The residue that stands out at this site is a glutamate midway along a target helix, with an aspartate one turn further on: two acids facing a mostly greasy surface. Beside that helix runs an exposed target strand. The target is a DUF3090 family protein from Chloroflexota, and the sequence shown may be one domain of it. The binder is a 64-residue minibinder. Every structure and every verdict on binding below was computed; nothing was measured.

Target sequence: MIDMPFAFGALSNSDDDIYPVTRITTGAVGEPGRRLFILQAHVGDEPFSWVVEKDQVRALGRAIPELLADVRREFPELGDPLIAATPNLELSVPFEPIFRVGSLGVSYDRLHDMVVLTLVDAEALRDDLEQDADAETGQNIHLTRGQAFLLSQQTERVVAAGRPICPACGEPINDFGHFCLPLQRRAGEYLQ

Starting binder, the first parent sequence: PDAYRLAKPTYRDPDGVGIYILLVPADADVTPVAERLPDGRVRAYFEVELADGTLRTYSDPASR

In silico complex, binder last:
Amino acid sequence: MIDMPFAFGALSNSDDDIYPVTRITTGAVGEPGRRLFILQAHVGDEPFSWVVEKDQVRALGRAIPELLADVRREFPELGDPLIAATPNLELSVPFEPIFRVGSLGVSYDRLHDMVVLTLVDAEALRDDLEQDADAETGQNIHLTRGQAFLLSQQTERVVAAGRPICPACGEPINDFGHFCLPLQRRAGEYLQ
Amino acid sequence: PDAYRLAKPTYRDPDGVGIYILLVPADADVTPVAERLPDGRVRAYFEVELADGTLRTYSDPASR
Repeated sequence: MIDMPFAFGALSNSDDDIYPVTRITTGAVGEPGRRLFILQAHVGDEPFSWVVEKDQVRALGRAIPELLADVRREFPELGDPLIAATPNLELSVPFEPIFRVGSLGVSYDRLHDMVVLTLVDAEALRDDLEQDADAETGQNIHLTRGQAFLLSQQTERVVAAGRPICPACGEPINDFGHFCLPLQRRAGEYLQ
Repeated sequence: PDAYRLAKPTYRDPDGVGIYILLVPADADVTPVAERLPDGRVRAYFEVELADGTLRTYSDPASR
């Protein structure tokens, strides 16, 4: 985190001036079977990106609903979160990832009614004997409960898009984008 | 099977409900820890031992 003064509240590790990101999403870029997975927040129009593993995205998609259910159980007076009707969940490109996530946590800040993602740099998890148990400084990302819900929905789409690669053309075999003219002529031979 | 599992603390702060989920590798050994500090505060964290023997600690970021 070299220069993030205008992102203090949304990406802050402090209790002061806390506010949620403008939007949060996850996505995959690159060719099928070789995709790079990205977590991306916007503060205003500025994107901030981190590299994540596919399995971290999948686990995040399980963790957020579980955390929101715990929040609803512990604080039933909060009611249901407000969810944007037309969310923008596309990745902004090009981007320069800040770091590769080695550890990821999800928590609830009851003081501000926010879901907090905490990302720890994979390089910071090297085999160092760090003695201070409170020293695991991560990058916090503050979300409304509605933003967290939408993120969990997006994780499902992103993970599902990682279908097997078609042996005939090298493109992924997925539900929403595999059209292959040579494959249509060879599909019977090819599939078995 | 998932490469990551969800670890949740077994301790809850009496002054507030700590809701925290850590994503850890499925084969990691996770020990939730809570300790009372001399000034009366409670510090909660996870001790995580990775499959290669690496030991890390992770604090609940919302418990500050």

The two acids are target Glu66 and Asp70, and in the starting model binder Lys8 formed salt bridges with both. Next to it, binder strand 2 paired with the target strand through backbone hydrogen bonds: Ile19 with target Tyr108, Ile21 with Val106 and Leu23 with Leu104. The side chains of these three residues lay against the target helix. Binder Tyr4, Leu6 and Asp2 covered the helix's other end, around target Asp55 and Arg62. All mutations below are in the binder, and each step is compared with the parent sequence of that moment.

Step 1 was K8I, on strand 1. It was predicted to weaken binding greatly, and the parent sequence stayed as it was. Lys8 had been bridging target Glu66 and Asp70; with Ile8 the model no longer settled on a reliable placement, so no new contacts can be read. The likely reason is charge: isoleucine cannot answer two acids.

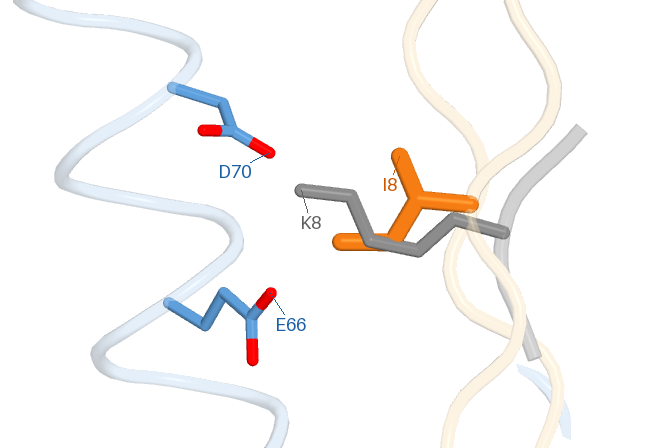
K8I beside target Glu66 and Asp70, with the old side chain in gray, the new one in orange and the target's residues in blue. In every panel, a dashed line is a polar contact in that particular model; the discussion ignores those that don't recur across predictions.

Step 2 was R64E, in the loop at the binder's C-terminal end. The predicted effect was strongly negative, and the mutation was dropped. The Arg64 side chain had hydrogen-bonded to the backbone of target Asn13. The Glu64 model gave no trustworthy pose. Target Asp15 and Asp109 lie nearby, so a reversed charge was probably unwelcome there.

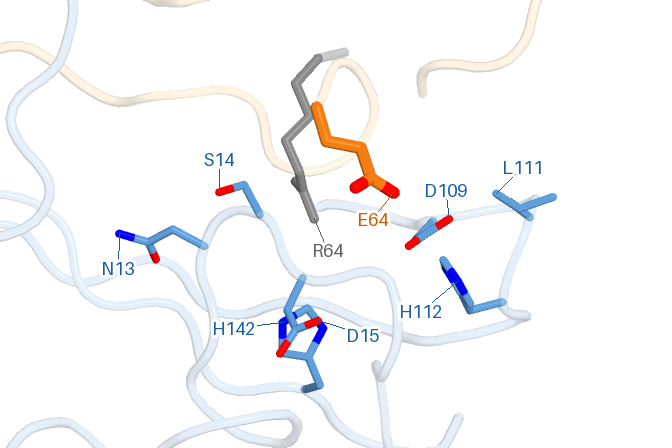
R64E with the surrounding target residues, among them Asn13, Asp15 and Asp109.

Step 3 combined D2Y in the N-terminal loop, I21V on strand 2 and T54I on strand 5. The trio scored far below the parent sequence and was not kept. Before the change, Asp2 formed a salt bridge with target Arg62, Ile21 lay against Ala63, Glu66 and Leu67, and Thr54 only grazed Asp127. Again the new pose was too uncertain to read. Losing the charge partner for Arg62 may have contributed, but the three mutations cannot be separated.

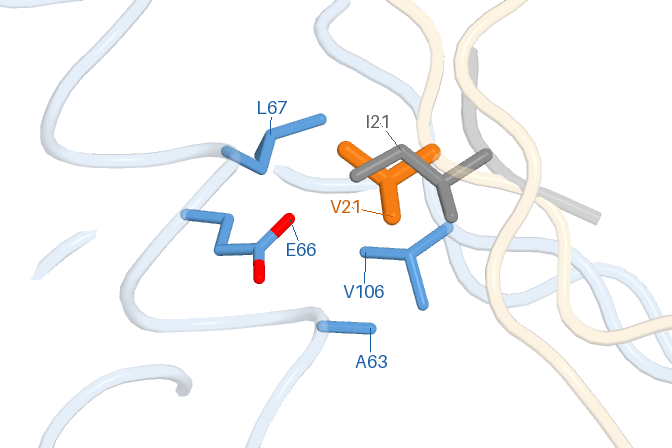
I21V against target Ala63, Glu66, Leu67 and Val106.

Step 4 combined L22E on strand 2 with D60S and A62V in the C-terminal loop. Predicted affinity rose by a large margin, and all three mutations were carried forward. Residue 22 made only glancing contact with the target strand before and after. Ser60 lightly touched target Ser107 and Ala135, where Asp60 had made no lasting contact. Val62 gained the most, settling against target Tyr108 and Asp109 where Ala62 had reached nothing. A larger nonpolar side chain plausibly helped there, though this step alone cannot divide the credit.

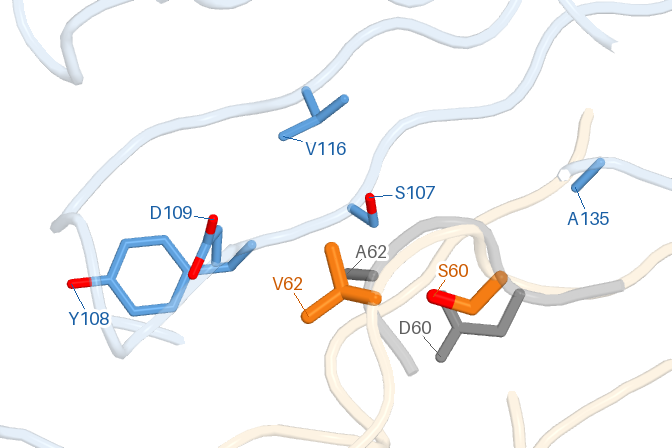
A62V and D60S near target Ser107, Tyr108, Asp109, Val116 and Ala135.

Step 5 was S60D, which restored the starting residue at that position while leaving Glu22 and Val62 in place. It scored above the parent sequence, a plain gain, and became the new parent. Ser60 had grazed target Ser107 and Ala135; Asp60 grazed only Ser107. Those contacts do not account for the improvement. The result does suggest that D60S was not what had helped in the previous step.

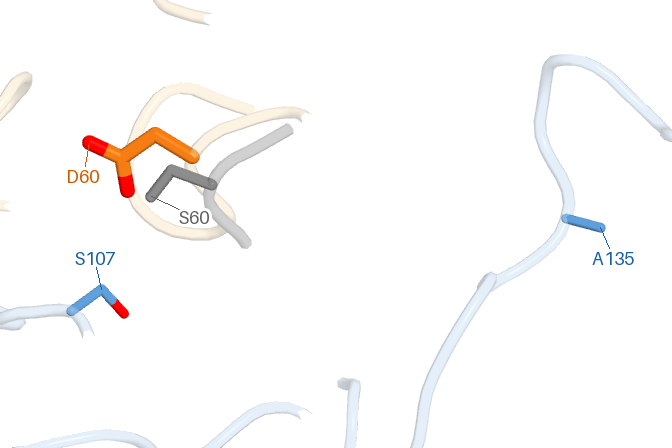
S60D beside target Ser107 and Ala135.

Step 6 combined P9L on strand 1, L37R on strand 3 and S59V on strand 5. The predicted effect was positive, again by a plain margin, and all three were carried forward. Residues 9 and 37 had no lasting target contact before or after. Val59 lightly touched target Asp134 and Ala135, which Ser59 had not. Elsewhere, Asp60 now hydrogen-bonded to target Ser107, while Arg12 gave up a salt bridge with Asp70. The contacts do not show which mutation mattered.

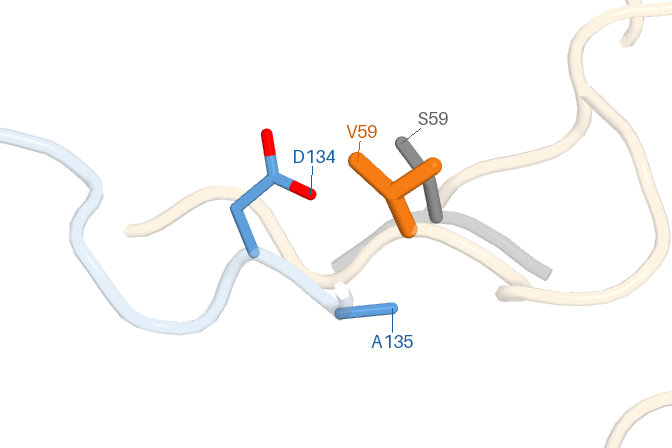
S59V beside target Asp134 and Ala135.

Step 7 was D15V, in the loop between strands 1 and 2. Predicted affinity was essentially unchanged, so the parent sequence stayed. Asp15 had rested against target Leu111; Val15 rested against Leu111 and also Arg110. The added contact with Arg110 brought no visible benefit, perhaps because a nonpolar side chain offers little to an arginine's charge.

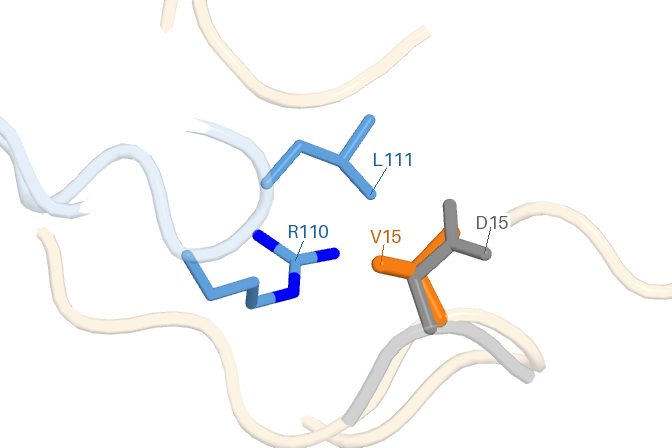
D15V beside target Arg110 and Leu111.

Step 8 combined L6H on strand 1 with P61Y and R64M in the C-terminal loop. It was predicted to weaken binding greatly and was rejected. Leu6 had lain against target Ala59, Arg62 and Ala63. His6 kept the last two and added hydrogen bonds to Glu66 and to the backbone of Ala59 and Ala63, yet the whole pose shifted. Pro61 lost its slight contacts, and residue 64 made none of note either way. A polar ring may suit this largely nonpolar spot poorly, but the other two mutations share the blame.

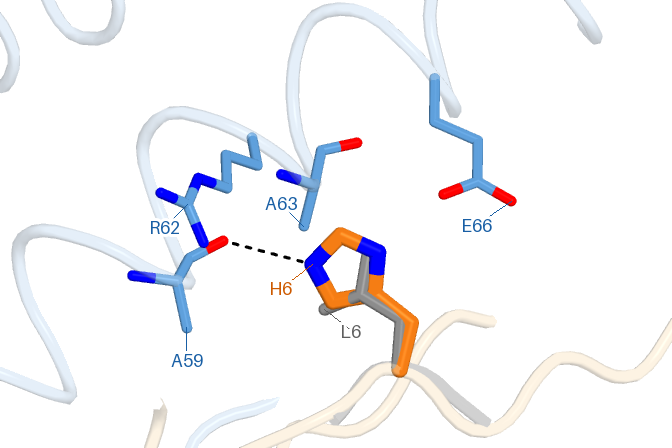
L6H among target Ala59, Arg62, Ala63 and Glu66.

Step 9 combined T10K on strand 1, D13N in the following loop and L23M on strand 2. The outcome was level with the parent sequence, which was retained. Thr10 had only grazed target Asp70, whereas Lys10 formed a salt bridge with Glu74 but also sat close to the like-charged Arg73. Residue 13 made no lasting contact. Met23 kept the backbone pairing with Leu104 and exchanged Gln56 for Leu60, Ala63 and Gly105. The attraction and repulsion around Lys10 may have offset each other.

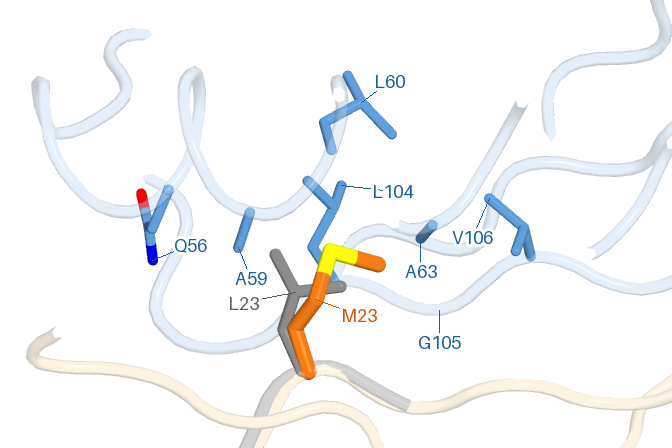
L23M among target residues including Ala59, Leu60, Ala63 and Leu104.

Step 10 was R12Q, near the end of strand 1. It made no real difference to predicted affinity, and Arg12 was kept. Arg12 had merely grazed target Glu74, and Gln12 did not reach the target. With so little contact to lose, a neutral outcome is unsurprising.

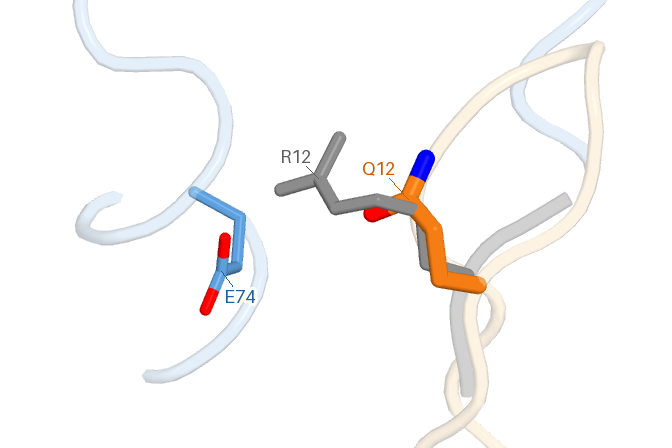
R12Q near target Glu74.

Step 11 was K8R, a return to the strand 1 position facing the acids. The variant scored about level with the parent sequence, and Lys8 stayed. Lys8 had bridged both Glu66 and Asp70; Arg8 kept its bridge to Glu66 but not the one to Asp70. What seems to count is a positive charge here, more than which residue carries it.

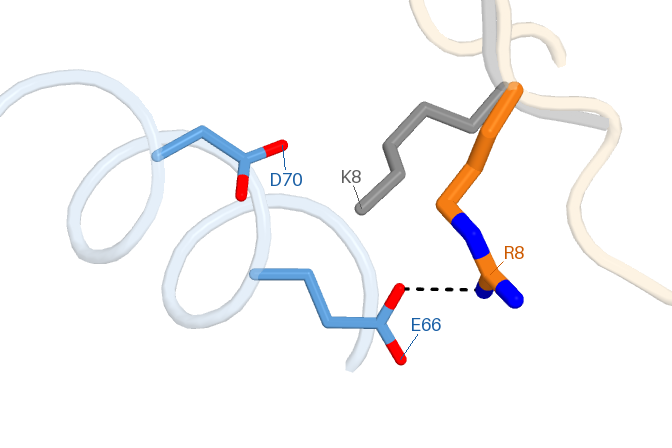
K8R beside target Glu66 and Asp70.

Step 12 combined R12H on strand 1, E22F on strand 2 and L55Y on strand 5. The predicted effect was strongly negative, and none was kept. The Glu22 side chain had hydrogen-bonded to the backbone of target Leu104; Phe22 lay against Gly105 instead. His12 still grazed Glu74, and Tyr55 newly grazed Asp128 and Leu129. Arg56 also lost its hold on Leu125. A bulky aromatic at position 22 may have fitted badly, but nothing here isolates it.

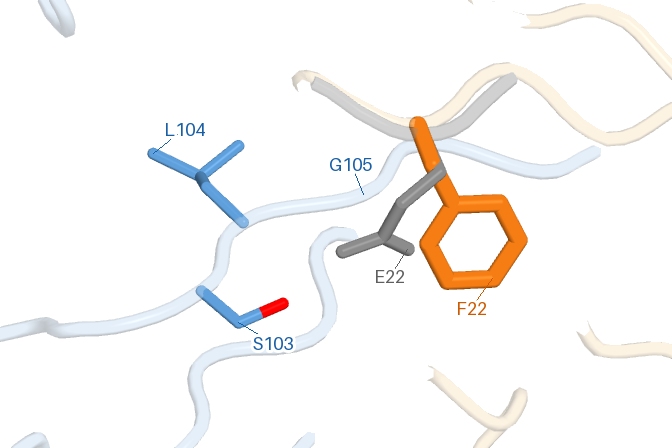
E22F beside target Ser103, Leu104 and Gly105.

Step 13 combined K8R on strand 1, V17T at the start of strand 2 and Y58H on strand 5. It scored far below the parent sequence, which was retained. Arg8 bridged Asp70 but came close to target Arg73, and Thr17 still lay against Glu74 as Val17 had. Tyr58 had covered target Ser103, while His58 only grazed Glu136. Since K8R alone had been neutral, suspicion falls on the other two or on the combination, and the smaller, more polar ring at 58 is a plausible weak point.

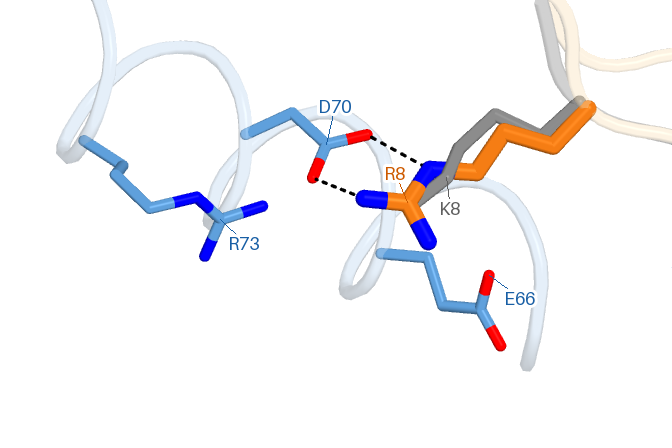
K8R beside target Glu66, Asp70 and Arg73.

Step 14 combined Y11L on strand 1 with L55A and Y58H on strand 5. Predicted affinity fell sharply, and the trio was discarded. Residue 11 touched nothing on the target before or after, and Ala55 merely grazed Asp128. Tyr58 again gave up Ser103, with His58 grazing Thr137. The loss fits a need for tyrosine at 58, but Y11L and L55A may have disturbed the binder itself.

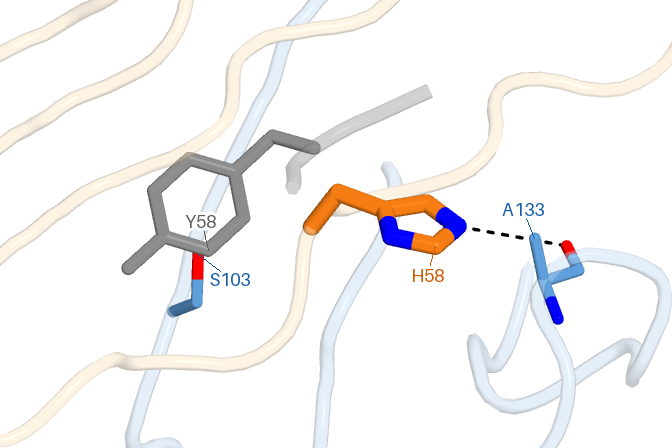
Y58H near target Ser103 and Ala133.

Step 15 combined R12S on strand 1 with V17Q and E22A on strand 2. Predicted affinity held steady, and the parent sequence remained. Ser12 lost the slight touch on target Glu74, Gln17 still lay against Glu74, and Ala22 gave up the hydrogen bond to the Leu104 backbone for light contact with Leu104 and Gly105. That bond therefore seems dispensable, at least in this combination.

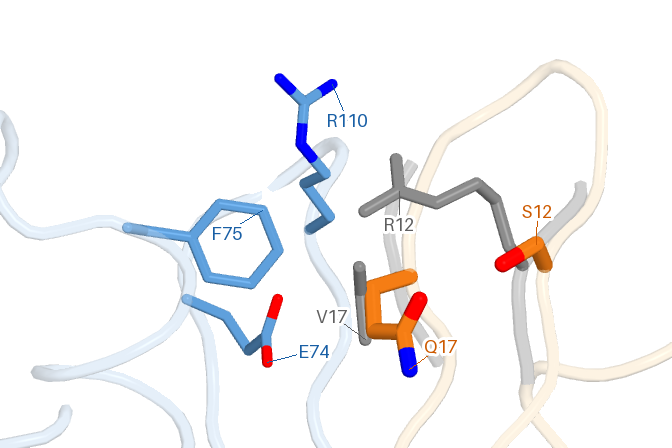
V17Q and R12S near target Glu74, Phe75 and Arg110.

Step 16 combined Y4F on strand 1, L55H on strand 5 and R64K in the C-terminal loop. The result matched the parent sequence, so nothing was carried forward. Tyr4 had hydrogen-bonded to target Glu53 and covered Asp55 and Gln56; Phe4 lost the bond and kept the other two contacts. Residue 55 reached nothing either way, and Lys64 formed a salt bridge with target Asp15. The aromatic ring at position 4 may matter more than its hydroxyl.

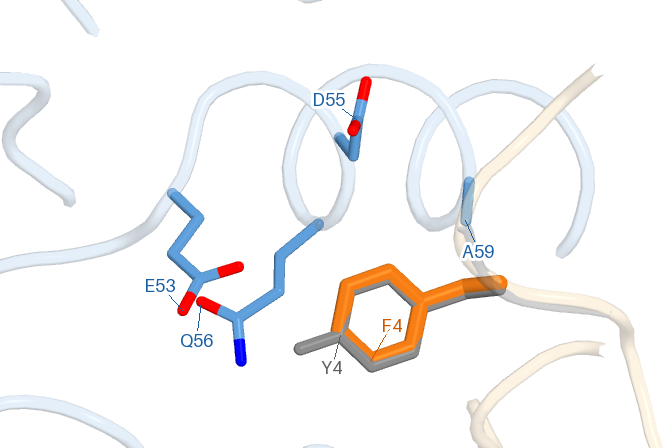
Y4F beside target Glu53, Asp55, Gln56 and Ala59.

Step 17 combined G16S and G18Q around the start of strand 2 with T57Y on strand 5. It was predicted to weaken binding, by a plain margin, and was not kept. Gly16 had grazed target Arg110, but Ser16 did not; residue 18 had no lasting contact in either form. Tyr57 gained a backbone pairing with Arg126 and covered Asp127, Asp128 and Leu129. Meanwhile Lys8 lost its packing against Glu66, and Arg56 its hydrogen bond to the Leu125 backbone. The new contacts evidently did not compensate, though the cause cannot be assigned.

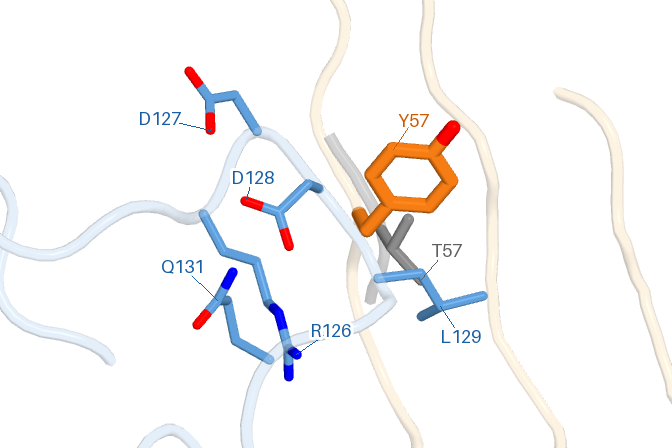
T57Y among target Arg126, Asp127, Asp128, Leu129 and Gln131.

The best design overall was therefore the parent sequence set at step 6. It differs from the start by P9L, L22E, L37R, S59V and A62V, and scored far above it.

Final binder: PDAYRLAKLTYRDPDGVGIYIELVPADADVTPVAERRPDGRVRAYFEVELADGTLRTYVDPVSR

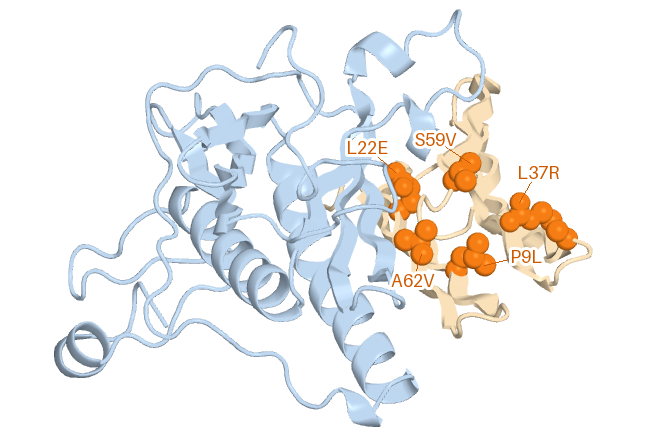
The whole final complex, with the target in pale blue, the binder in pale orange and the side chains that differ from the start as orange spheres.

For this target, the predictions favor a positive charge at binder position 8, facing Glu66 and Asp70: lysine and arginine were equivalent when swapped alone, and isoleucine was heavily penalized. They also favor keeping strand 2 paired with target residues 104 to 108, with nonpolar side chains at 19, 21 and 23 against the helix; methionine was tolerated at 23. Leucine at 6 and an aromatic at 4 suit the neighboring helix surface, though the evidence at both comes from combined mutations. Tyrosine at 58 is worth keeping, since histidine appeared in two steps with large losses, but never alone.

In the C-terminal loop, aspartate at 60 was preferred to serine in a direct swap, and valine at 62 is a promising but unisolated source of gain. At 64, avoid a negative charge; lysine was tolerated in company. Positions 12 and 15 look permissive, with neutral single changes at each. At 22, alanine was tolerated in combination, while phenylalanine appeared only in a poor trio. Above all, extra contacts are a weak guide: histidine at 6 and tyrosine at 57 both added some, in combinations predicted to bind less well.